A minibinder against a NIPSNAP domain-containing protein

The starting design was a 68-residue minibinder that laid its first helix against a NIPSNAP domain-containing protein from Erythrobacteraceae. All structures and binding outcomes here were computed, not measured.

Target sequence: MFKFTKLLAASATLALLATPAQAQEAEEARTSYRITMIDLADGADNRWAELQETMFAPARAAAGLAPVTVHWVMMNPDYDLMLVMELPRGMSTFDTHANAERESFFAELARMAGSDEAMEALGAEYDELIEDELVLFTHTHP

Starting binder: SIRHKLRKFRKILEELKKIEDPEVAAQYLIDQLRRFHADNDLDDDDAAFYQEILDEAIELRDEARRRR

This is the structural model for those sequences.
């Protein structure tokens, strides 16, 4: 029911090996990010921004999740937005905790929308605002 | 689509019209537009739209140069 097809191409990560995350923490002070580049549909800018401000950001805050940093991209015809979300657990974010965080976010969003019908309408509307998206997973080196 | 991408170029151009000294950004836009045209096969309507955007970007650059 809560289908944001274009926004949440969330990973059904499969079998992860146990050692890499521990080695990374011991060796480097990294910060990991999920970066979403968005190509907005024609005329979608204001409505996208409104939904972010009135629905998505408040739902993230209510779920206890860190805010997403929003960059409006300049001088690029392929993307309008770059959304930067810090991954506090690094690559282990793709485990069961990521599912719980997503569920908590959608629970808060559903409460704000007020009904299953409103949630489905919101998802459909959001999908119409997005022409295309690209998700990148990055990290920094200190 | 080609038309969607051309609308993005139009959107960028309209933003450049709002800044005080657009010369460098306008030149960058001109270069991107010409590359897009070279890389894509535009029908007559899209080619006309492309040319409108390009002409306006060139004028924006040239006007900024005259103000220096």
């Amino acid at each position: 029911m809560f289908k944001f097809t274009k926004l949440l191409a969330a990973s059904a990560t499969l079998a992860l090996l146990a050692t890499p995350a521990q080695a990374q923490e011991a060796e480097e002070a990294r910060t990991s990010y999920r970066i979403t580049m968005i190509d907005l549909a024609d005329g979608a800018d204001n409505r996208w921004a409104e939904l972010q401000e009135t629905m998505f950001a408040p739902a993230r805050a209510a779920a206890g999740l860190a805010p997403v940093t929003v960059h409006w991209v300049m001088m690029n015809p392929d993307y309008d937005l770059m959304l930067v979300m810090e991954l506090p657990r690094g690559m282990s974010t793709f485990d069961t905790h990521a599912n719980a965080e997503r569920e908590s976010f959608f629970a808060e969003l559903a409460r704000m929308a007020g009904s299953d019908e409103a949630m489905e309408a919101l998802g459909a509307e959001y999908d119409e605002l997005i022409e295309d998206e690209l998700v990148l997973f990055t990290h920094t080196h200190p | 689509s080609i038309r969607h991408k051309l609308r993005k170029f139009r959107k960028i151009l309209e933003e450049l019209k709002k800044i005080e000294d657009p010369e460098v950004a306008a030149q960058y836009l001109i270069d991107q537009l010409r590359r897009f045209h070279a890389d894509n096969d535009l029908d007559d309507d899209d080619a006309a739209f492309y040319q409108e955007i390009l002409d306006e970007a060139i004028e924006l650059r040239d006007e900024a140069r005259r103000r220096r």

The site was largely acidic. The binder's His4 hydrogen-bonded to target Asp39 and Asp42, while salt bridges ran from binder to target along the helix: Lys5 with Asp78, Arg7 with Asp42, Lys8 with Asp39 and Asp80, and Lys11 with Asp45 and Asp80. Binder Phe9, Ile12 and Leu16 rested against a target loop carrying Met75, Asn76 and Pro77. Each trial mutated the baseline, meaning the best binder up to that point.

Trial 1 changed Leu29 to Tyr in the second helix, and predicted binding resembled that of the baseline. Leucine had only grazed target Met75, and the larger ring did no more. The mutation was not kept.

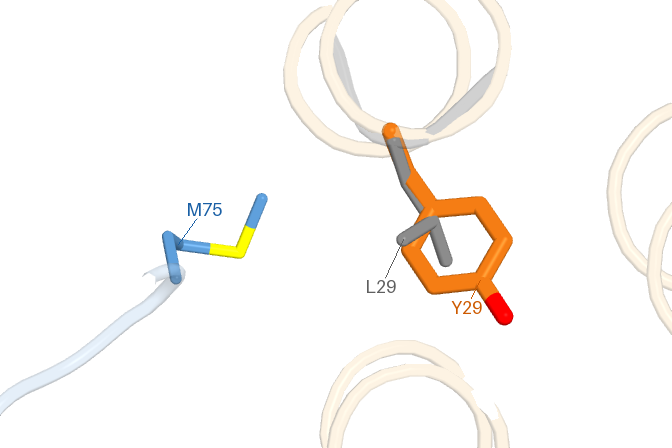
Leu29 to Tyr beside target Met75, with the old side chain gray, the new one orange and target residues blue. These views use one predicted model apiece and draw its polar contacts as dashes; a bond that most other predictions lack is treated as absent in the text.

Trial 2 changed Arg7 to Thr and Ile12 to Lys, and the binder was now predicted to bind more readily. Thr7 gave up the salt bridge but still touched target Asp42. Where isoleucine had simply leaned on the target loop, Lys12 hydrogen-bonded to the backbone of Val73, Asn76 and Tyr79 and paired with Asp80. An amine suits such a cluster of oxygens and plausibly explains the gain, though neither mutation was tested alone. Both were carried forward.

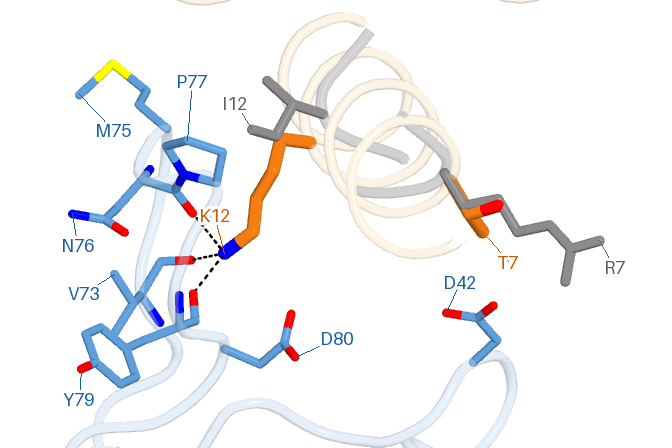
Ile12 to Lys and Arg7 to Thr, with target Asp42, Val73, Asn76, Tyr79 and Asp80.

Trial 3 assessed Leu16 to Ala in the first helix, and modelled binding was stronger than the baseline's. Leucine had by now only brushed target Met74 and Met75, and alanine made no lasting contact. However, binder Ile19 settled onto target Met74, and binder Lys12 and Tyr28 onto Asn76, suggesting that less bulk let the neighbors fit better. Ala16 joined the baseline.

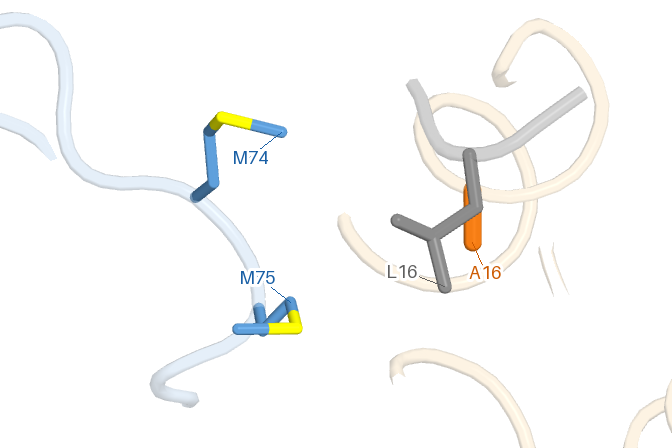
Leu16 to Ala, with target Met74 and Met75.

In trial 4, Phe9 to Leu with Tyr28 to Phe yielded a far looser predicted binder. Leu9 still met target Pro77, but Phe28 and Lys12 both lost their packing against target Asn76. The missing hydroxyl may have mattered, although the smaller side chain at position 9 could share the blame. Neither was kept.

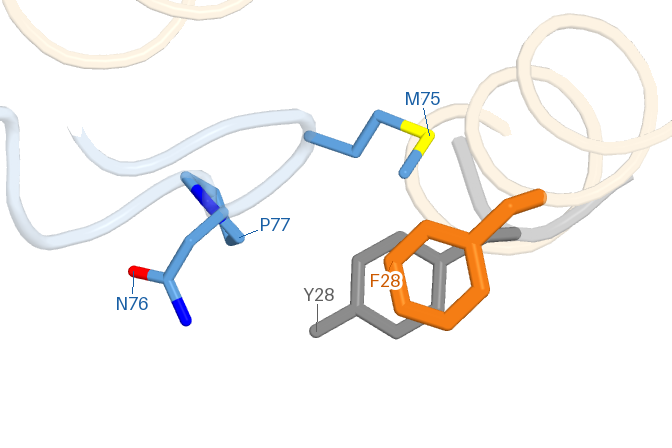
Tyr28 to Phe, with target Met75, Asn76 and Pro77.

Trial 5 changed Lys12 to Asn, which by the model probably lowered affinity sharply. The short, neutral amide held the backbone of target Asn76 but lost the bonds to Val73 and Tyr79 and the salt bridge to Asp80. Lysine's reach and charge both seemed useful, and it stayed.

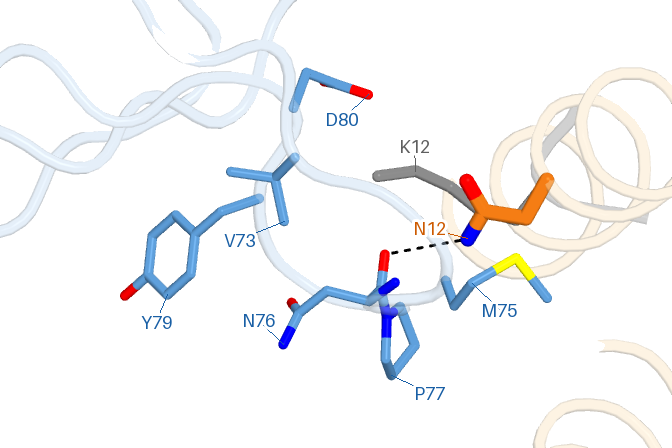
Lys12 to Asn, with target Val73, Asn76, Tyr79 and Asp80.

Trial 6 combined Thr7 to Asp with Ile19 to Asn, and computed binding trailed the baseline's. Asp7 put a negative charge beside target Asp42, while Asn19, in the binder's loop, nearly let go of target Met74. Repulsion or lost hydrophobic contact could each account for this, and both mutations were dropped.

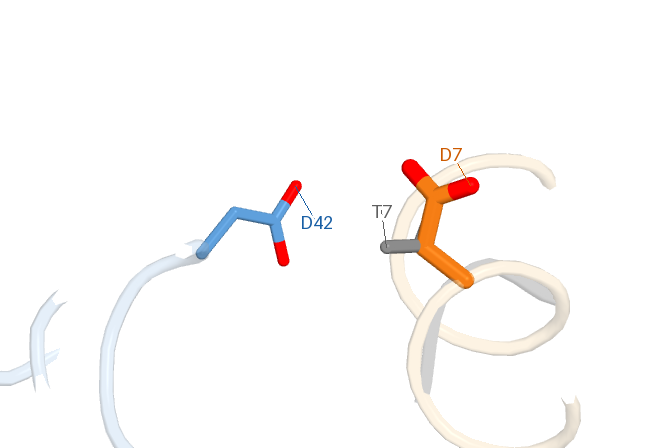
Thr7 to Asp, with target Asp42.

With His4 to Arg in trial 7, the binder was expected to bind less readily. Arginine formed a salt bridge with target Asp39 and reached the backbone of Leu40, but the hydrogen bond to Asp42 disappeared, as did binder Thr7's contact there. Added charge apparently could not replace the fit of histidine, which was retained.

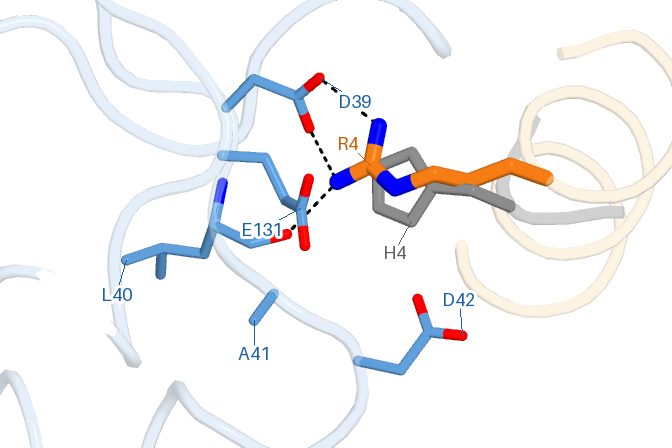
His4 to Arg, with target Asp39, Leu40, Asp42 and Glu131.

Trial 8 examined Lys11 to Ile, Lys12 to Gln and Glu15 to Asp, and predicted binding was far weaker. The variant could not be placed reliably, so its contacts are unknown. It had shed the lysines that paired with target Asp45 and Asp80 while keeping an acid at position 15, presumably a poor match for this surface. The baseline stood.

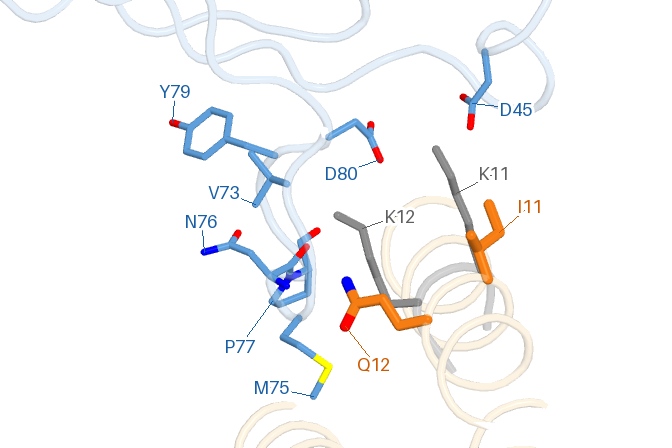
Lys12 to Gln and Lys11 to Ile, with target Asp45, Val73, Asn76, Tyr79 and Asp80.

Tyr28 to Arg and Leu29 to Ile, applied in trial 9, gave a looser binder in the prediction. Arg28 and binder Gln32 hydrogen-bonded to the backbone of target Met75, but the ring's contact with target Asn76 was gone and Ile29 had no stable partner. The new bonds seemingly did not repay the lost packing, and the pair was discarded.

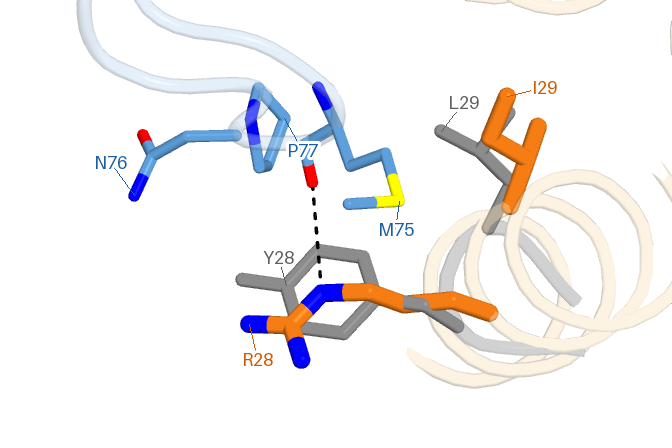
Tyr28 to Arg and Leu29 to Ile, with target Met75, Asn76 and Pro77.

Trial 10 introduced Asp21 to Asn, Ala25 to Val and Leu29 to Tyr, which the model suggested boosted affinity. Asn21, in the binder's loop, stayed off the target, and Val25 lay against target Met75 as alanine had. Tyr29 hydrogen-bonded to the backbone of target Met74 and Asn76 and pressed against Asn76 and Pro77. Binder Tyr28 gained a backbone bond to target Met75, though binder Lys8 and Lys12 lost some packing. Since Tyr29 had made little difference in trial 1, any benefit from it probably depended on the earlier or accompanying mutations. All three entered the baseline.

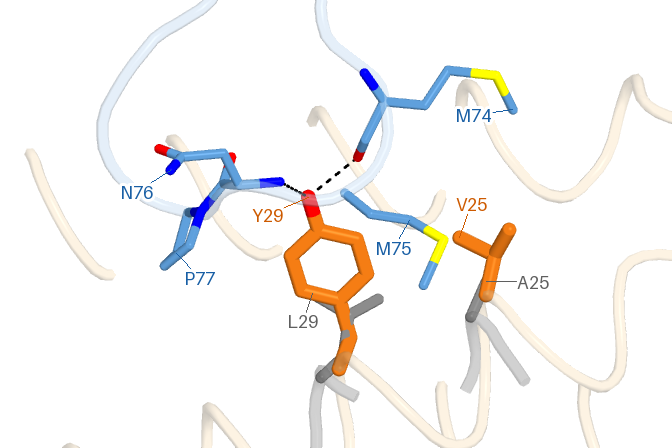
Leu29 to Tyr and Ala25 to Val, with target Met74, Met75, Asn76 and Pro77.

Trial 11 changed Lys8 to Asn, and modelled binding fell behind the new baseline's. Asparagine hydrogen-bonded to target Asp39 and the backbone of Pro77, apparently a poor exchange for salt bridges to Asp39 and Asp80 and a backbone bond to Leu40. Lys8 stayed.

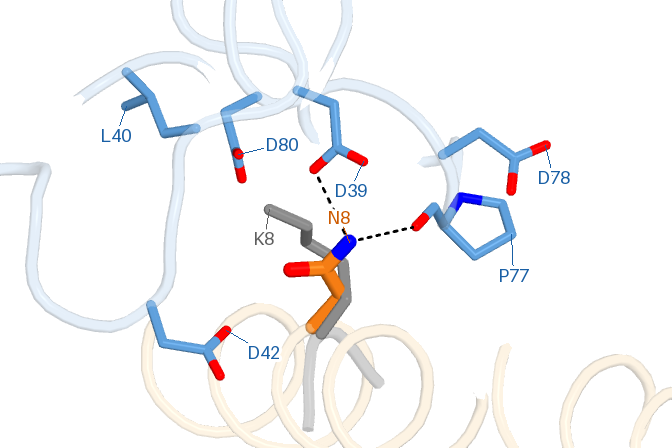
Lys8 to Asn, with target Asp39, Leu40, Pro77 and Asp80.

Carrying Thr7 to Val, Lys12 to Asp and Gln32 to Val in trial 12, the binder was predicted to bind far less readily. No trustworthy arrangement of the complex emerged. Asp12 is the natural suspect, since a carboxylate cannot donate lysine's hydrogen bonds to the target backbone, but its effect was not isolated. None was kept.

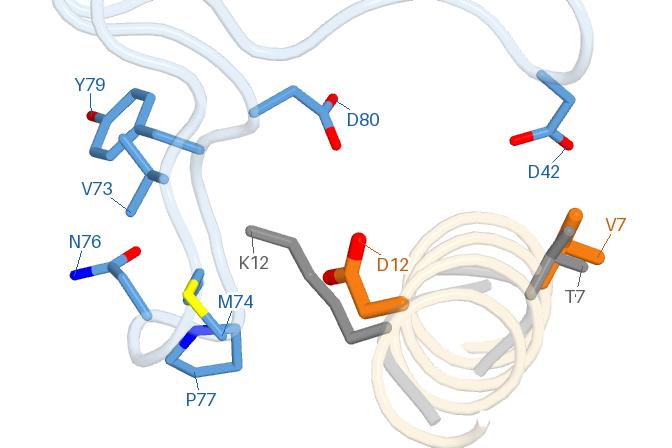
Lys12 to Asp and Thr7 to Val, laid onto the earlier design's pose, with target Asp42, Val73, Asn76, Tyr79 and Asp80.

Trial 13 tested Tyr28 to Ile, and computed binding was far weaker than the baseline's. Isoleucine touched only target Met75, without the backbone bond, and neighboring binder Tyr29 lost its own bonds to target Met74 and Asn76. The tyrosines appeared to work together, and Tyr28 remained.

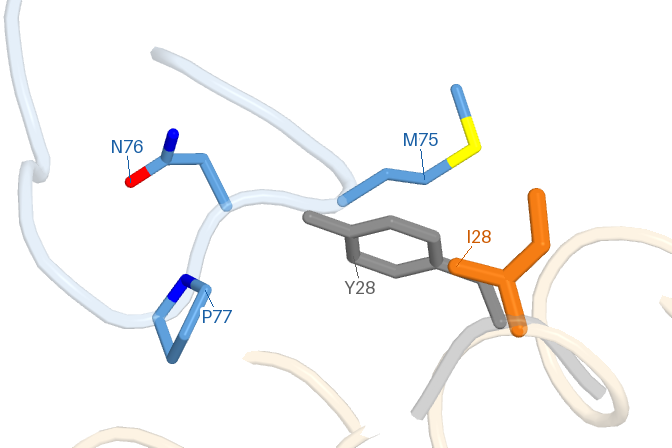
Tyr28 to Ile, with target Met75, Asn76 and Pro77.

In trial 14, Lys5 to Leu and Phe9 to Leu produced a much looser modelled binder. Leu5 forfeited the salt bridge to target Asp78. Leu9 still touched target Pro77, but binder Tyr29 lost its packing on that loop, and binder Lys8 its bond to target Leu40. Either mutation could have contributed, and both were set aside.

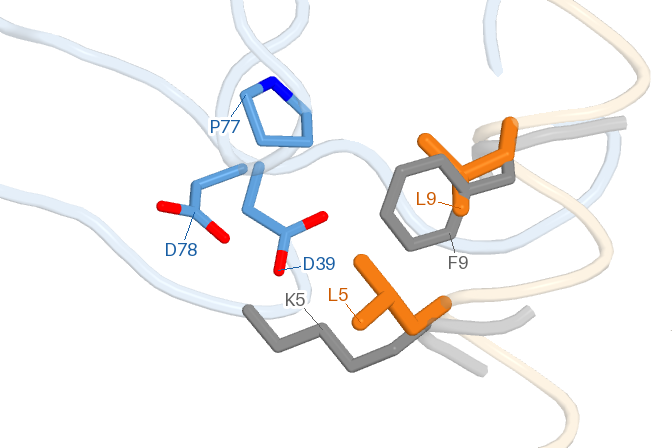
Lys5 to Leu and Phe9 to Leu, with target Asp39, Pro77 and Asp78.

Trial 15 brought His4 to Leu, Thr7 to Ala and Lys8 to Pro, and by the model affinity probably fell steeply. The binder found no dependable placement. The mutations removed polar groups facing target Asp39, Asp42 and Asp80, and proline may also have distorted the helix. The baseline was unchanged.

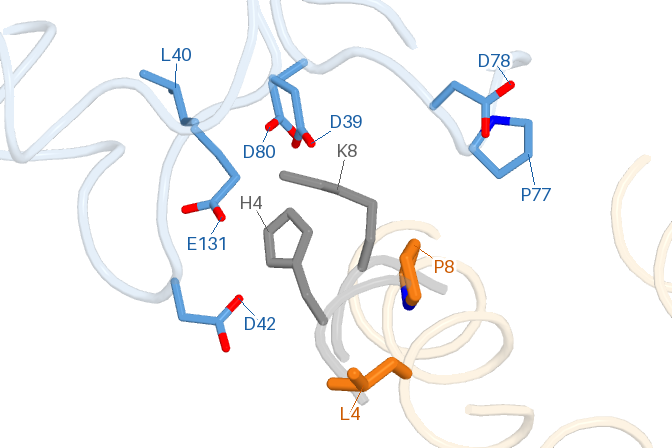
Lys8 to Pro and His4 to Leu, with target Asp39, Asp42, Asp80 and Glu131.

Trial 16 changed Tyr28 to Met, and predicted binding lagged far behind the baseline's. Methionine lay against target Met75 but lost the backbone bond and the contacts with Asn76 and Pro77, while binder Tyr29 traded its bond to target Met74 for one to Met75. Hydrophobicity alone seemed insufficient, and tyrosine was retained.

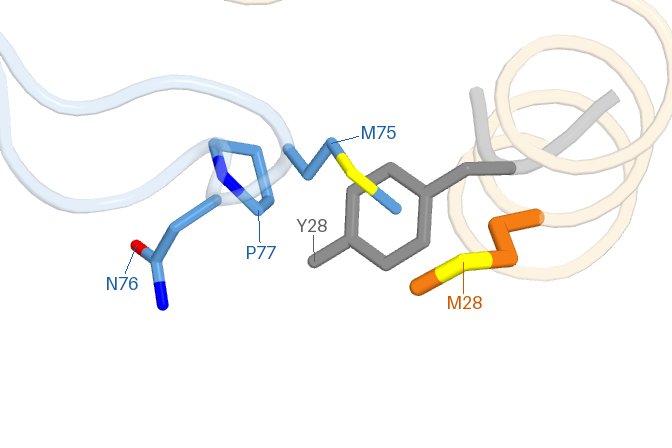
Tyr28 to Met, with target Met75, Asn76 and Pro77.

After Phe9 to Tyr, Tyr28 to Arg and Gln32 to Tyr in trial 17, the binder was expected to bind much less readily. Tyr9 stayed on target Pro77, and Tyr32 gained packing and a backbone bond at target Met75, which Arg28 scarcely reached. A tyrosine one turn along apparently could not stand in for Tyr28 in this combination, and all three were dropped.

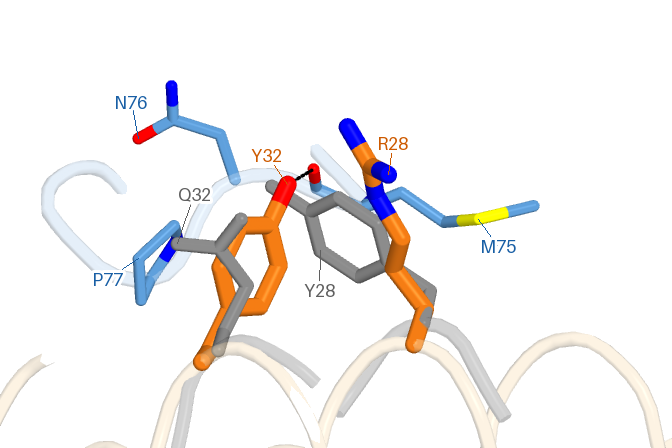
Tyr28 to Arg and Gln32 to Tyr, with target Met75, Asn76 and Pro77.

Trial 18 assessed His4 to Ile, and modelled binding was far weaker. Histidine had hydrogen-bonded to target Asp39 and Asp42 and touched Glu131, whereas isoleucine held no lasting contact, as might be expected of a hydrocarbon among acids. His4 stayed.

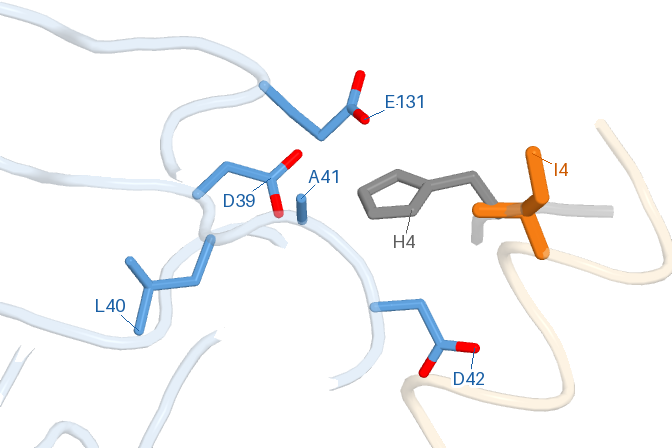
His4 to Ile, with target Asp39, Asp42 and Glu131.

The best design overall came from trial 10. It carried Arg7 to Thr, Ile12 to Lys, Leu16 to Ala, Asp21 to Asn, Ala25 to Val and Leu29 to Tyr, and was predicted to bind far better than the start, with a confidently modelled interface.

Final binder: SIRHKLTKFRKKLEEAKKIENPEVVAQYYIDQLRRFHADNDLDDDDAAFYQEILDEAIELRDEARRRR

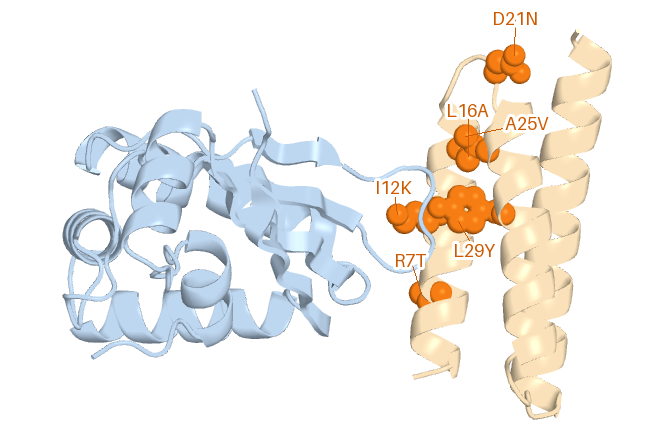
The final complex, with the target pale blue, the binder pale orange and side chains that differ from the start as orange spheres.

The predictions favor a binder that meets this target's acids with a basic, hydrogen-bonding first helix. That means histidine at position 4 for target Asp39 and Asp42, lysines at 5, 8 and 11 for the surrounding aspartates, and a lysine at 12 to reach the target loop's backbone. Against that loop's methionines and proline, they favor nonpolar contact from binder positions 9, 19 and 25, a small residue at 16, and tyrosines at 28 and 29, whose rings can pack while their hydroxyls bond to backbone. Single mutations support His4, Lys8, Lys12, Ala16 and Tyr28, while the other preferences rest on contacts or combined changes. The predictions argue against acids at binder positions 7 and 12, shortening Lys8 or Lys12 to a neutral amide, and replacing His4 or Tyr28 with a merely hydrophobic side chain. Even on this acidic site, they favor positive charge only where the side chain also fits.